# Nanobody substitutions against a BolA family regulator

Our target was a BolA family transcriptional regulator from Gammaproteobacteria.

Target sequence: MNSEEITHLIKSGISDAEIHVSSEDNIHFEAIVVSNSFIGKRSIQRHQMIYQCLGDSMGNEIHALTISTYTLDEYSNLRPLK

Starting nanobody, numbered sequentially along the chain rather than by an antibody scheme: EVQLLESGGGEVQPGGSLRLSCAASGFTFSNNIMSWYRQAPGKQREWVSVILTSGGTRYAESVKGRFTISRDNAKNTLYLQMSSLRAEDTAVYYCAKEVPHGGNFLENYWGQGTLVTVKP

A model of the two together, with the target as the first chain:
Amino acid sequence: MNSEEITHLIKSGISDAEIHVSSEDNIHFEAIVVSNSFIGKRSIQRHQMIYQCLGDSMGNEIHALTISTYTLDEYSNLRPLK
Amino acid sequence: EVQLLESGGGEVQPGGSLRLSCAASGFTFSNNIMSWYRQAPGKQREWVSVILTSGGTRYAESVKGRFTISRDNAKNTLYLQMSSLRAEDTAVYYCAKEVPHGGNFLENYWGQGTLVTVKP
Repeated sequence: MNSEEITHLIKSGISDAEIHVSSEDNIHFEAIVVSNSFIGKRSIQRHQMIYQCLGDSMGNEIHALTISTYTLDEYSNLRPLK
Repeated sequence: EVQLLESGGGEVQPGGSLRLSCAASGFTFSNNIMSWYRQAPGKQREWVSVILTSGGTRYAESVKGRFTISRDNAKNTLYLQMSSLRAEDTAVYYCAKEVPHGGNFLENYWGQGTLVTVKP
């Protein structure tokens, strides 16, 4: 399982999402997901939506995944470090 | 190697229009969030606008209704159409490839900038 495959799984379940998945070792992954489908949802609900996209791959092919979620407005408030 | 090259800056009268372009290479343009920032003399660089891979857009309040961000994925080019320009819009405008990270920050790749001067 690689970052591109994880991206496709999430996109299939949250079709309006902007998704960025990275990993340096293909073992530990970071997923950044931006979607207005998250409006009105707390962090745990948003993570559950993403886990549902991943299905059985979570725990079988994906062992370490850090998830950050944003609505479009929340994303627009992020600041570059440099 | 990520490369971003802005063009289209110049001098313009108040109320005038300019179209900025940013030629991108060294990455899959269509899969990346792109944005415009600007830096006026003596000020910090400030966000202007962002366009998502879906085509969704957001604008800073100071430019809403006057600026339009767009992209052409076939040409690997980002655009900023500026209209109703004001003296406060005078700045160096930067194209950026946005790389979001956990911890609520961005690690952007920047172009060299293009100068827009709105004459008094």

All structures and binding effects here are computed predictions that only experiments could confirm.

## 1. L to M at position 106

We began in the binder's CDR3, with L to M at position 106. The leucine lay against target Y75, L78, R79 and P80, and its backbone hydrogen-bonded to those of target R79 and L81.

The modelled interface deteriorated, so the starting design remained our baseline. No reliable pose emerged, but a longer, unbranched side chain may have fitted this spot less well.

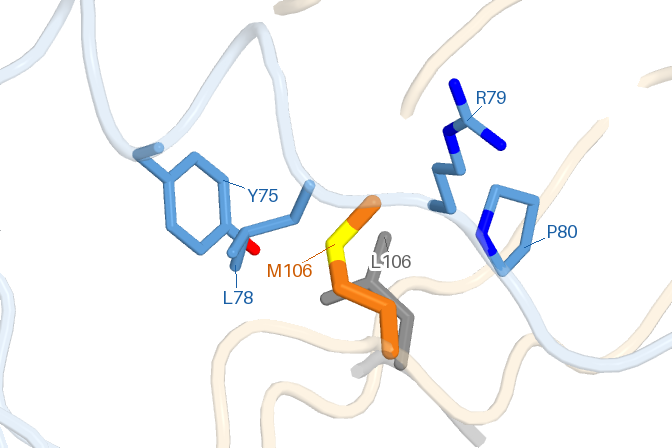
L to M at position 106, with the old side chain gray, the new one orange, and target Y75, L78, R79 and P80 blue. The close-ups each come from a single predicted structure, whose polar contacts are dashed; the text counts only contacts that most of the models share.

## 2. G to N at position 102, N to L at position 104

This design combined G to N at position 102 with N to L at position 104, both in CDR3. The glycine backbone had hydrogen-bonded to target E30, and the asparagine to target Y70.

Together they made the modelled interface deteriorate sharply, and the binder could not be placed with confidence. Lost hydrogen bonding or reduced loop flexibility could have been responsible, but this design could not separate the substitutions.

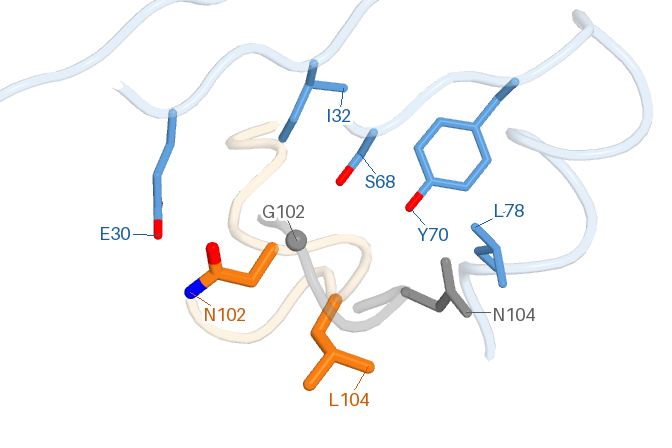
G to N at position 102 and N to L at position 104, near target E30, Y70 and L78.

## 3. L to S at position 52

In CDR2 came L to S at position 52, where leucine rested against target E18 and L72.

The result was a large deterioration of the modelled interface, with no trustworthy pose. Serine was probably too small and polar to cover target L72 and the carbon chain of E18.

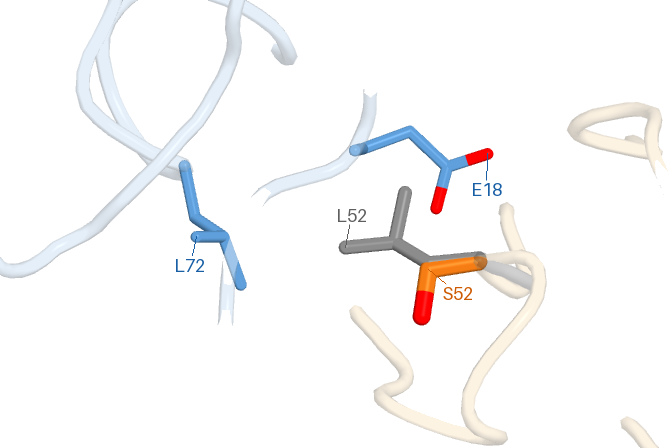
L to S at position 52, overlaid on the baseline pose beside target E18 and L72.

## 4. V to Y at position 50, F to W at position 105

Here V to Y at position 50, in CDR2, accompanied F to W at position 105, in CDR3. The valine only grazed target S76, while the phenylalanine leaned on target L81.

The modelled interface deteriorated badly, leaving no dependable structure to inspect. Both side chains had grown, so crowding at either site was plausible.

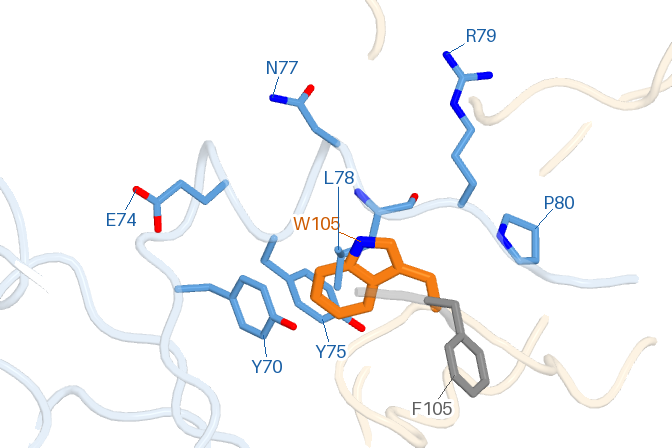
F to W at position 105, overlaid on the baseline pose near target Y70, Y75, L78 and P80.

## 5. I to S at position 33, F to W at position 105

The next design paired I to S at position 33, in CDR1, with F to W at position 105. The isoleucine had touched target E18, H20 and Y75, and the phenylalanine target L81.

The modelled interface held about level, and the baseline stayed. Binder S33 hydrogen-bonded to target E18 and still touched Y75, while binder W105 kept the contact with target L81. Elsewhere, binder W47, L52 and R58 gained packing, but binder L106 lost its backbone bond to target L81, and binder W110 lost hold of target K82. Gains and losses may have cancelled. Since tryptophan was tolerated here, the tyrosine became the likelier culprit in design 4.

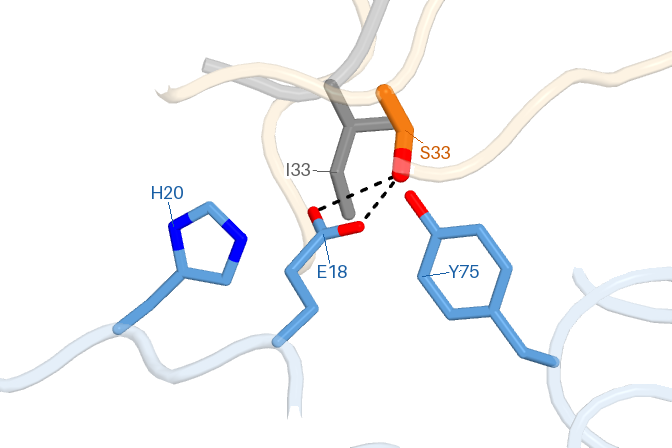
I to S at position 33, with target E18, H20 and Y75.

## 6. S to N at position 54

What about S to N at position 54? This CDR2 serine made only glancing contact with target E18.

The modelled interface was essentially unchanged, and the substitution was not kept. Asparagine brushed target D16 and E18, apparently too lightly to matter, and binder W110 lost its packing against target K82.

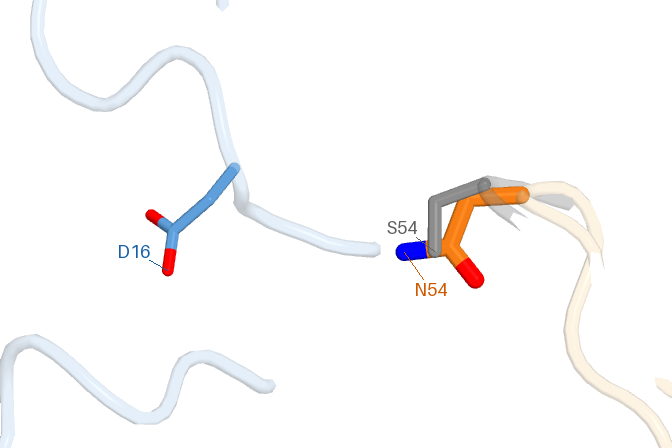
S to N at position 54, near target D16.

## 7. L to V at position 52, T to M at position 53

Neighbours in CDR2 changed together: L to V at position 52 and T to M at position 53. The leucine had covered target E18 and L72, and the threonine had held that glutamate through packing and through backbone and side-chain hydrogen bonds.

With this pair the modelled interface deteriorated, and the pose was uncertain. Valine has less reach than leucine, and methionine lacks threonine's hydroxyl, so either could have contributed.

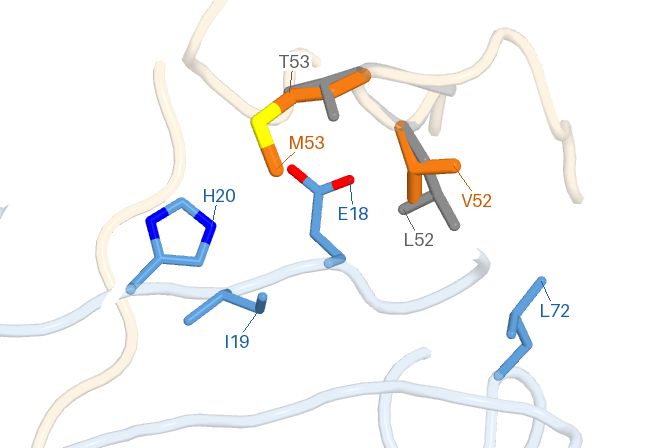
L to V at position 52 and T to M at position 53, overlaid on the baseline pose near target E18, H20 and L72.

## 8. L to V at position 106

Back in CDR3, L to V at position 106 shortened the leucine that lay among target Y75, L78, R79 and P80 and paired with the backbone of R79 and L81.

Little changed in the quality of the modelled interface, and the baseline kept leucine. Valine retained target Y75 and L78 and the backbone bond to L81, while giving up R79 and P80. Set beside methionine, this suggested that a branched hydrophobic shape mattered more than reach.

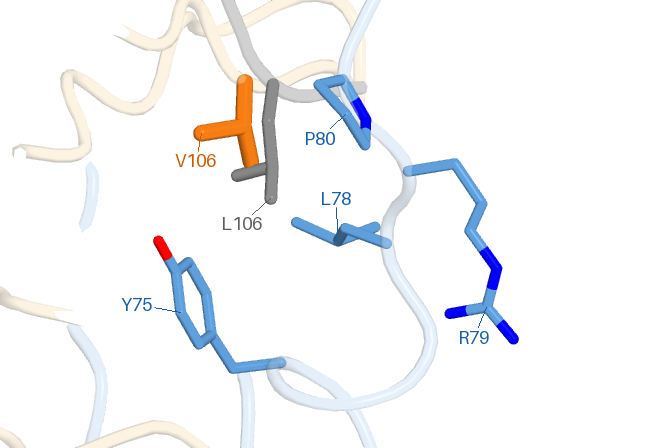
L to V at position 106, against target Y75, L78, R79 and P80.

## 9. I to K at position 33

I to K at position 33 placed a positive charge where isoleucine had met target E18, H20 and Y75.

The modelled interface deteriorated steeply, and no convincing pose was found. Despite the nearby glutamate, lysine may have been too long, or too costly to bury, in a space that had accepted a small, neutral serine.

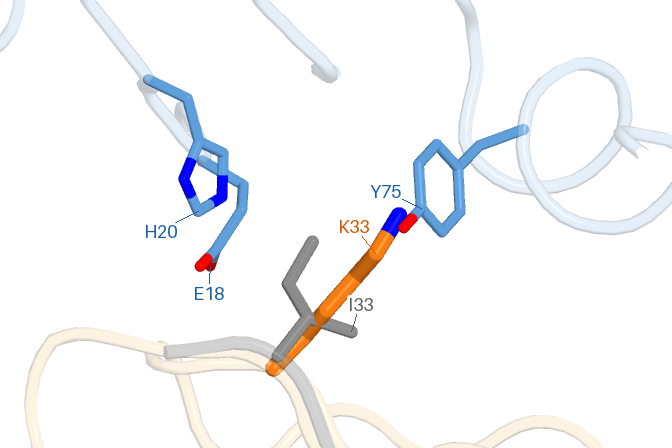
I to K at position 33, overlaid on the baseline pose with target E18, H20 and Y75.

## 10. E to R at position 98

In CDR3, E to R at position 98 reversed the charge of a residue that hydrogen-bonded to target Y75.

A severe deterioration of the modelled interface followed, with the binder's placement unresolved. Arginine's side chain cannot accept a hydrogen bond from a tyrosine hydroxyl as glutamate's can, and its bulk may have added to the cost.

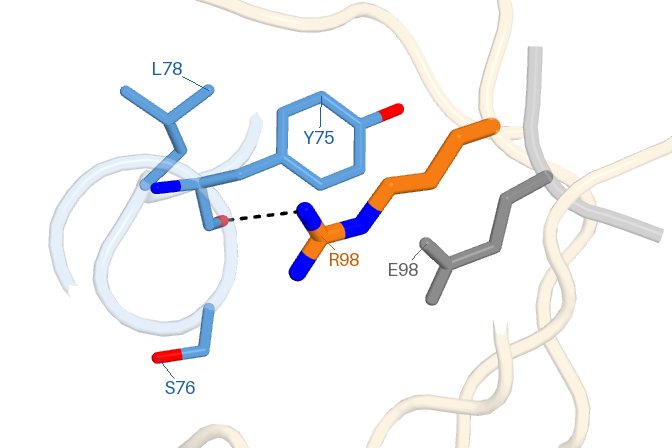
E to R at position 98, near target Y75, S76 and L78.

## 11. R to D at position 58

In CDR2, R to D at position 58 reversed the charge of a residue that lay against target L72 and formed a salt bridge with target D73.

The modelled interface improved greatly, and this design became the baseline. Aspartate still touched target L72 and gained a hydrogen bond to target S76, although it sat near the like charge of D73. Perhaps the shorter side chain and new bond outweighed that repulsion, but the contacts did not fully explain so large a gain.

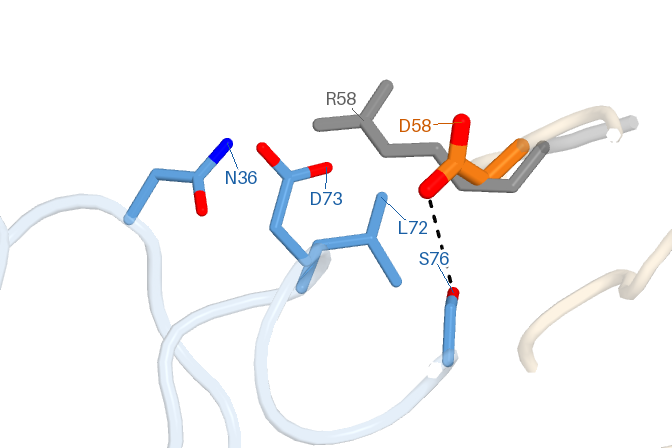
R to D at position 58, with target L72, D73 and S76.

## 12. P to A at position 100

On the baseline carrying D58 came P to A at position 100. This CDR3 proline sat against target I32 and Y75.

Without it, the modelled interface deteriorated markedly, and no pose was credible. The ring probably both supplied hydrophobic contact and held the loop in shape.

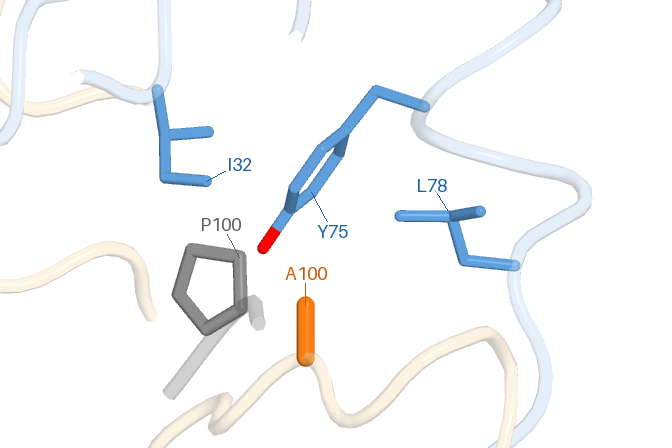
P to A at position 100, overlaid on the baseline pose beside target I32, Y75 and L78.

## 13. S to T at position 54

S to T at position 54 added a methyl group to the serine that skimmed target E18.

The modelled interface improved, so T54 joined D58 in the baseline. Threonine packed against target E18 and hydrogen-bonded to it through the binder backbone. Its branching close to the main chain, which serine and asparagine lack, may have settled the loop against the glutamate.

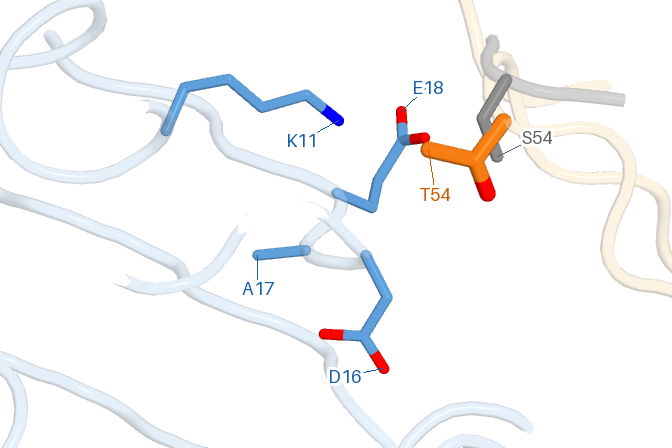
S to T at position 54, near target K11, D16, A17 and E18.

## 14. G to Q at position 102

Next was G to Q at position 102, where the glycine backbone bonded to target E30.

The modelled interface came out about the same, and glycine stayed. Glutamine exchanged that hydrogen bond for packing against target E30 and T66, seemingly an even trade. The loop therefore did not appear to require glycine here.

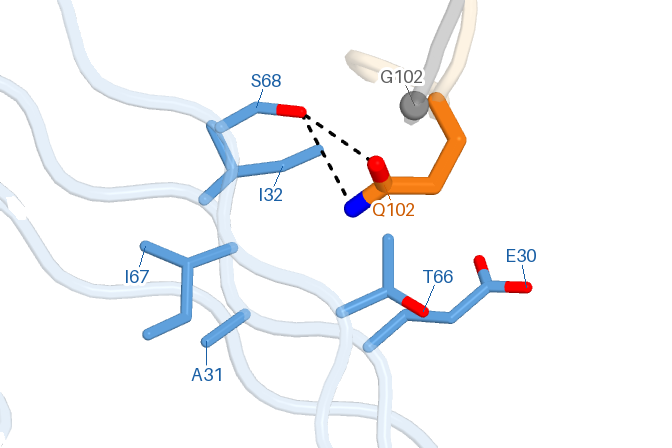
G to Q at position 102, with target E30, I32, T66 and S68.

## 15. V to A at position 50

V to A at position 50 trimmed a side chain that, in this baseline, lightly touched target L72, Y75 and S76.

That made the modelled interface deteriorate heavily, with no reliable pose. Such faint contacts hardly explained the loss. Valine may have supported neighbouring binder residues, in a space too large for alanine and possibly too small for tyrosine.

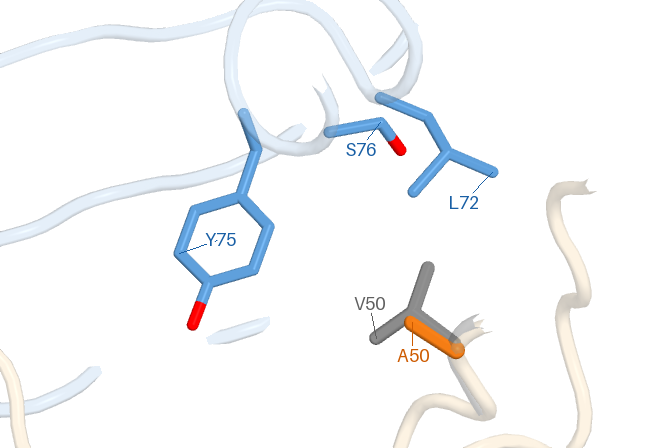
V to A at position 50, overlaid on the baseline pose near target L72, Y75 and S76.

## 16. N to L at position 104

This design carried N to L at position 104 alone. In the baseline, the asparagine hydrogen-bonded to target Y70 and rested on target L78.

The deterioration of the modelled interface was large. Leucine lost the bond and scarcely reached target L78, suggesting that the polar amide mattered. This substitution could have been enough to account for design 2, although asparagine at binder position 102 was never tested alone.

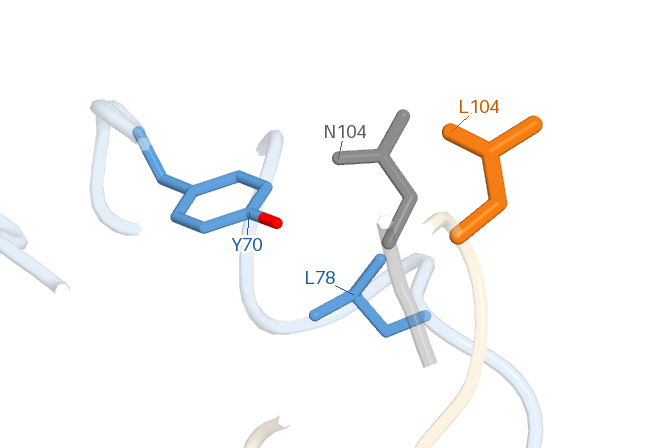
N to L at position 104, beside target Y70 and L78.

## 17. G to S at position 56, T to I at position 57

In CDR2, G to S at position 56 came with T to I at position 57. Both original residues had only marginal contact with target L72.

The modelled interface improved, and both substitutions entered the baseline. The new residues still only grazed target L72, so the contacts offered no explanation. A shift in the loop's preferred shape was possible, but neither substitution could be credited alone.

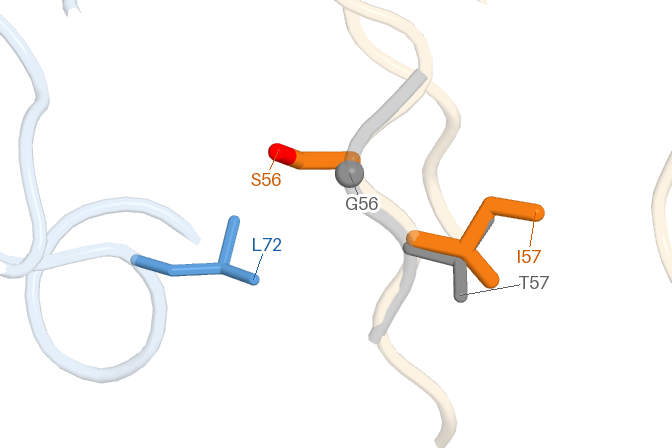
G to S at position 56 and T to I at position 57, near target L72.

## What the predictions favored

Design 17 was the best overall. It carried T54, S56, I57 and D58, and its confidently modelled interface was greatly improved over the start.

Final sequence: EVQLLESGGGEVQPGGSLRLSCAASGFTFSNNIMSWYRQAPGKQREWVSVILTTGSIDYAESVKGRFTISRDNAKNTLYLQMSSLRAEDTAVYYCAKEVPHGGNFLENYWGQGTLVTVKP

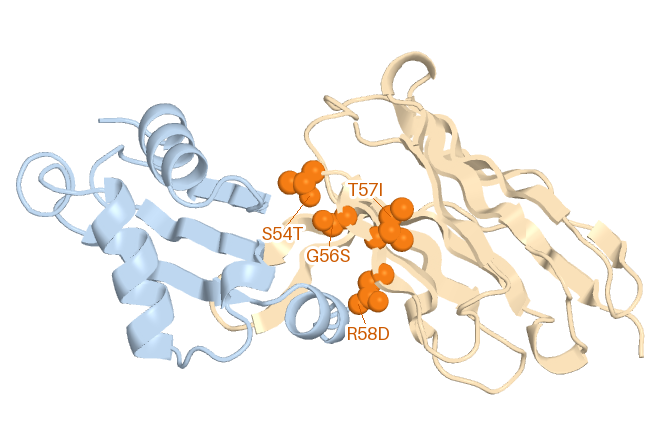
The whole final complex, with the target pale blue, the binder pale orange, and side chains that differ from the start as orange spheres.

So what did this target want? In the binder's CDR2, the predictions favored hydrophobic L52 against target E18, L72 and Y75, with threonines at 53 and 54 hydrogen-bonding to target E18. At binder position 58, a short aspartate bonding to target S76 was much preferred to a salt-bridging arginine. Binder V50 and the pair S56 and I57 were favored despite little direct contact.

Around target Y75, the predictions favored the packing of binder I33 and P100, a hydrogen-bond acceptor at binder position 98, and a branched hydrophobic residue at 106. Binder N104 supplied a polar partner for target Y70. The target's tail, from R79 to K82, paired with the backbone of binder L106 and also met binder F105, N108 and framework residues Y37, R45 and W110.

The predictions argued against positive charges at binder positions 33 and 98, alanine at 50 or 100, serine at 52, leucine at 104 and methionine at 106. Overall, they favored keeping the CDR3 contacts intact while refining the fit of CDR2.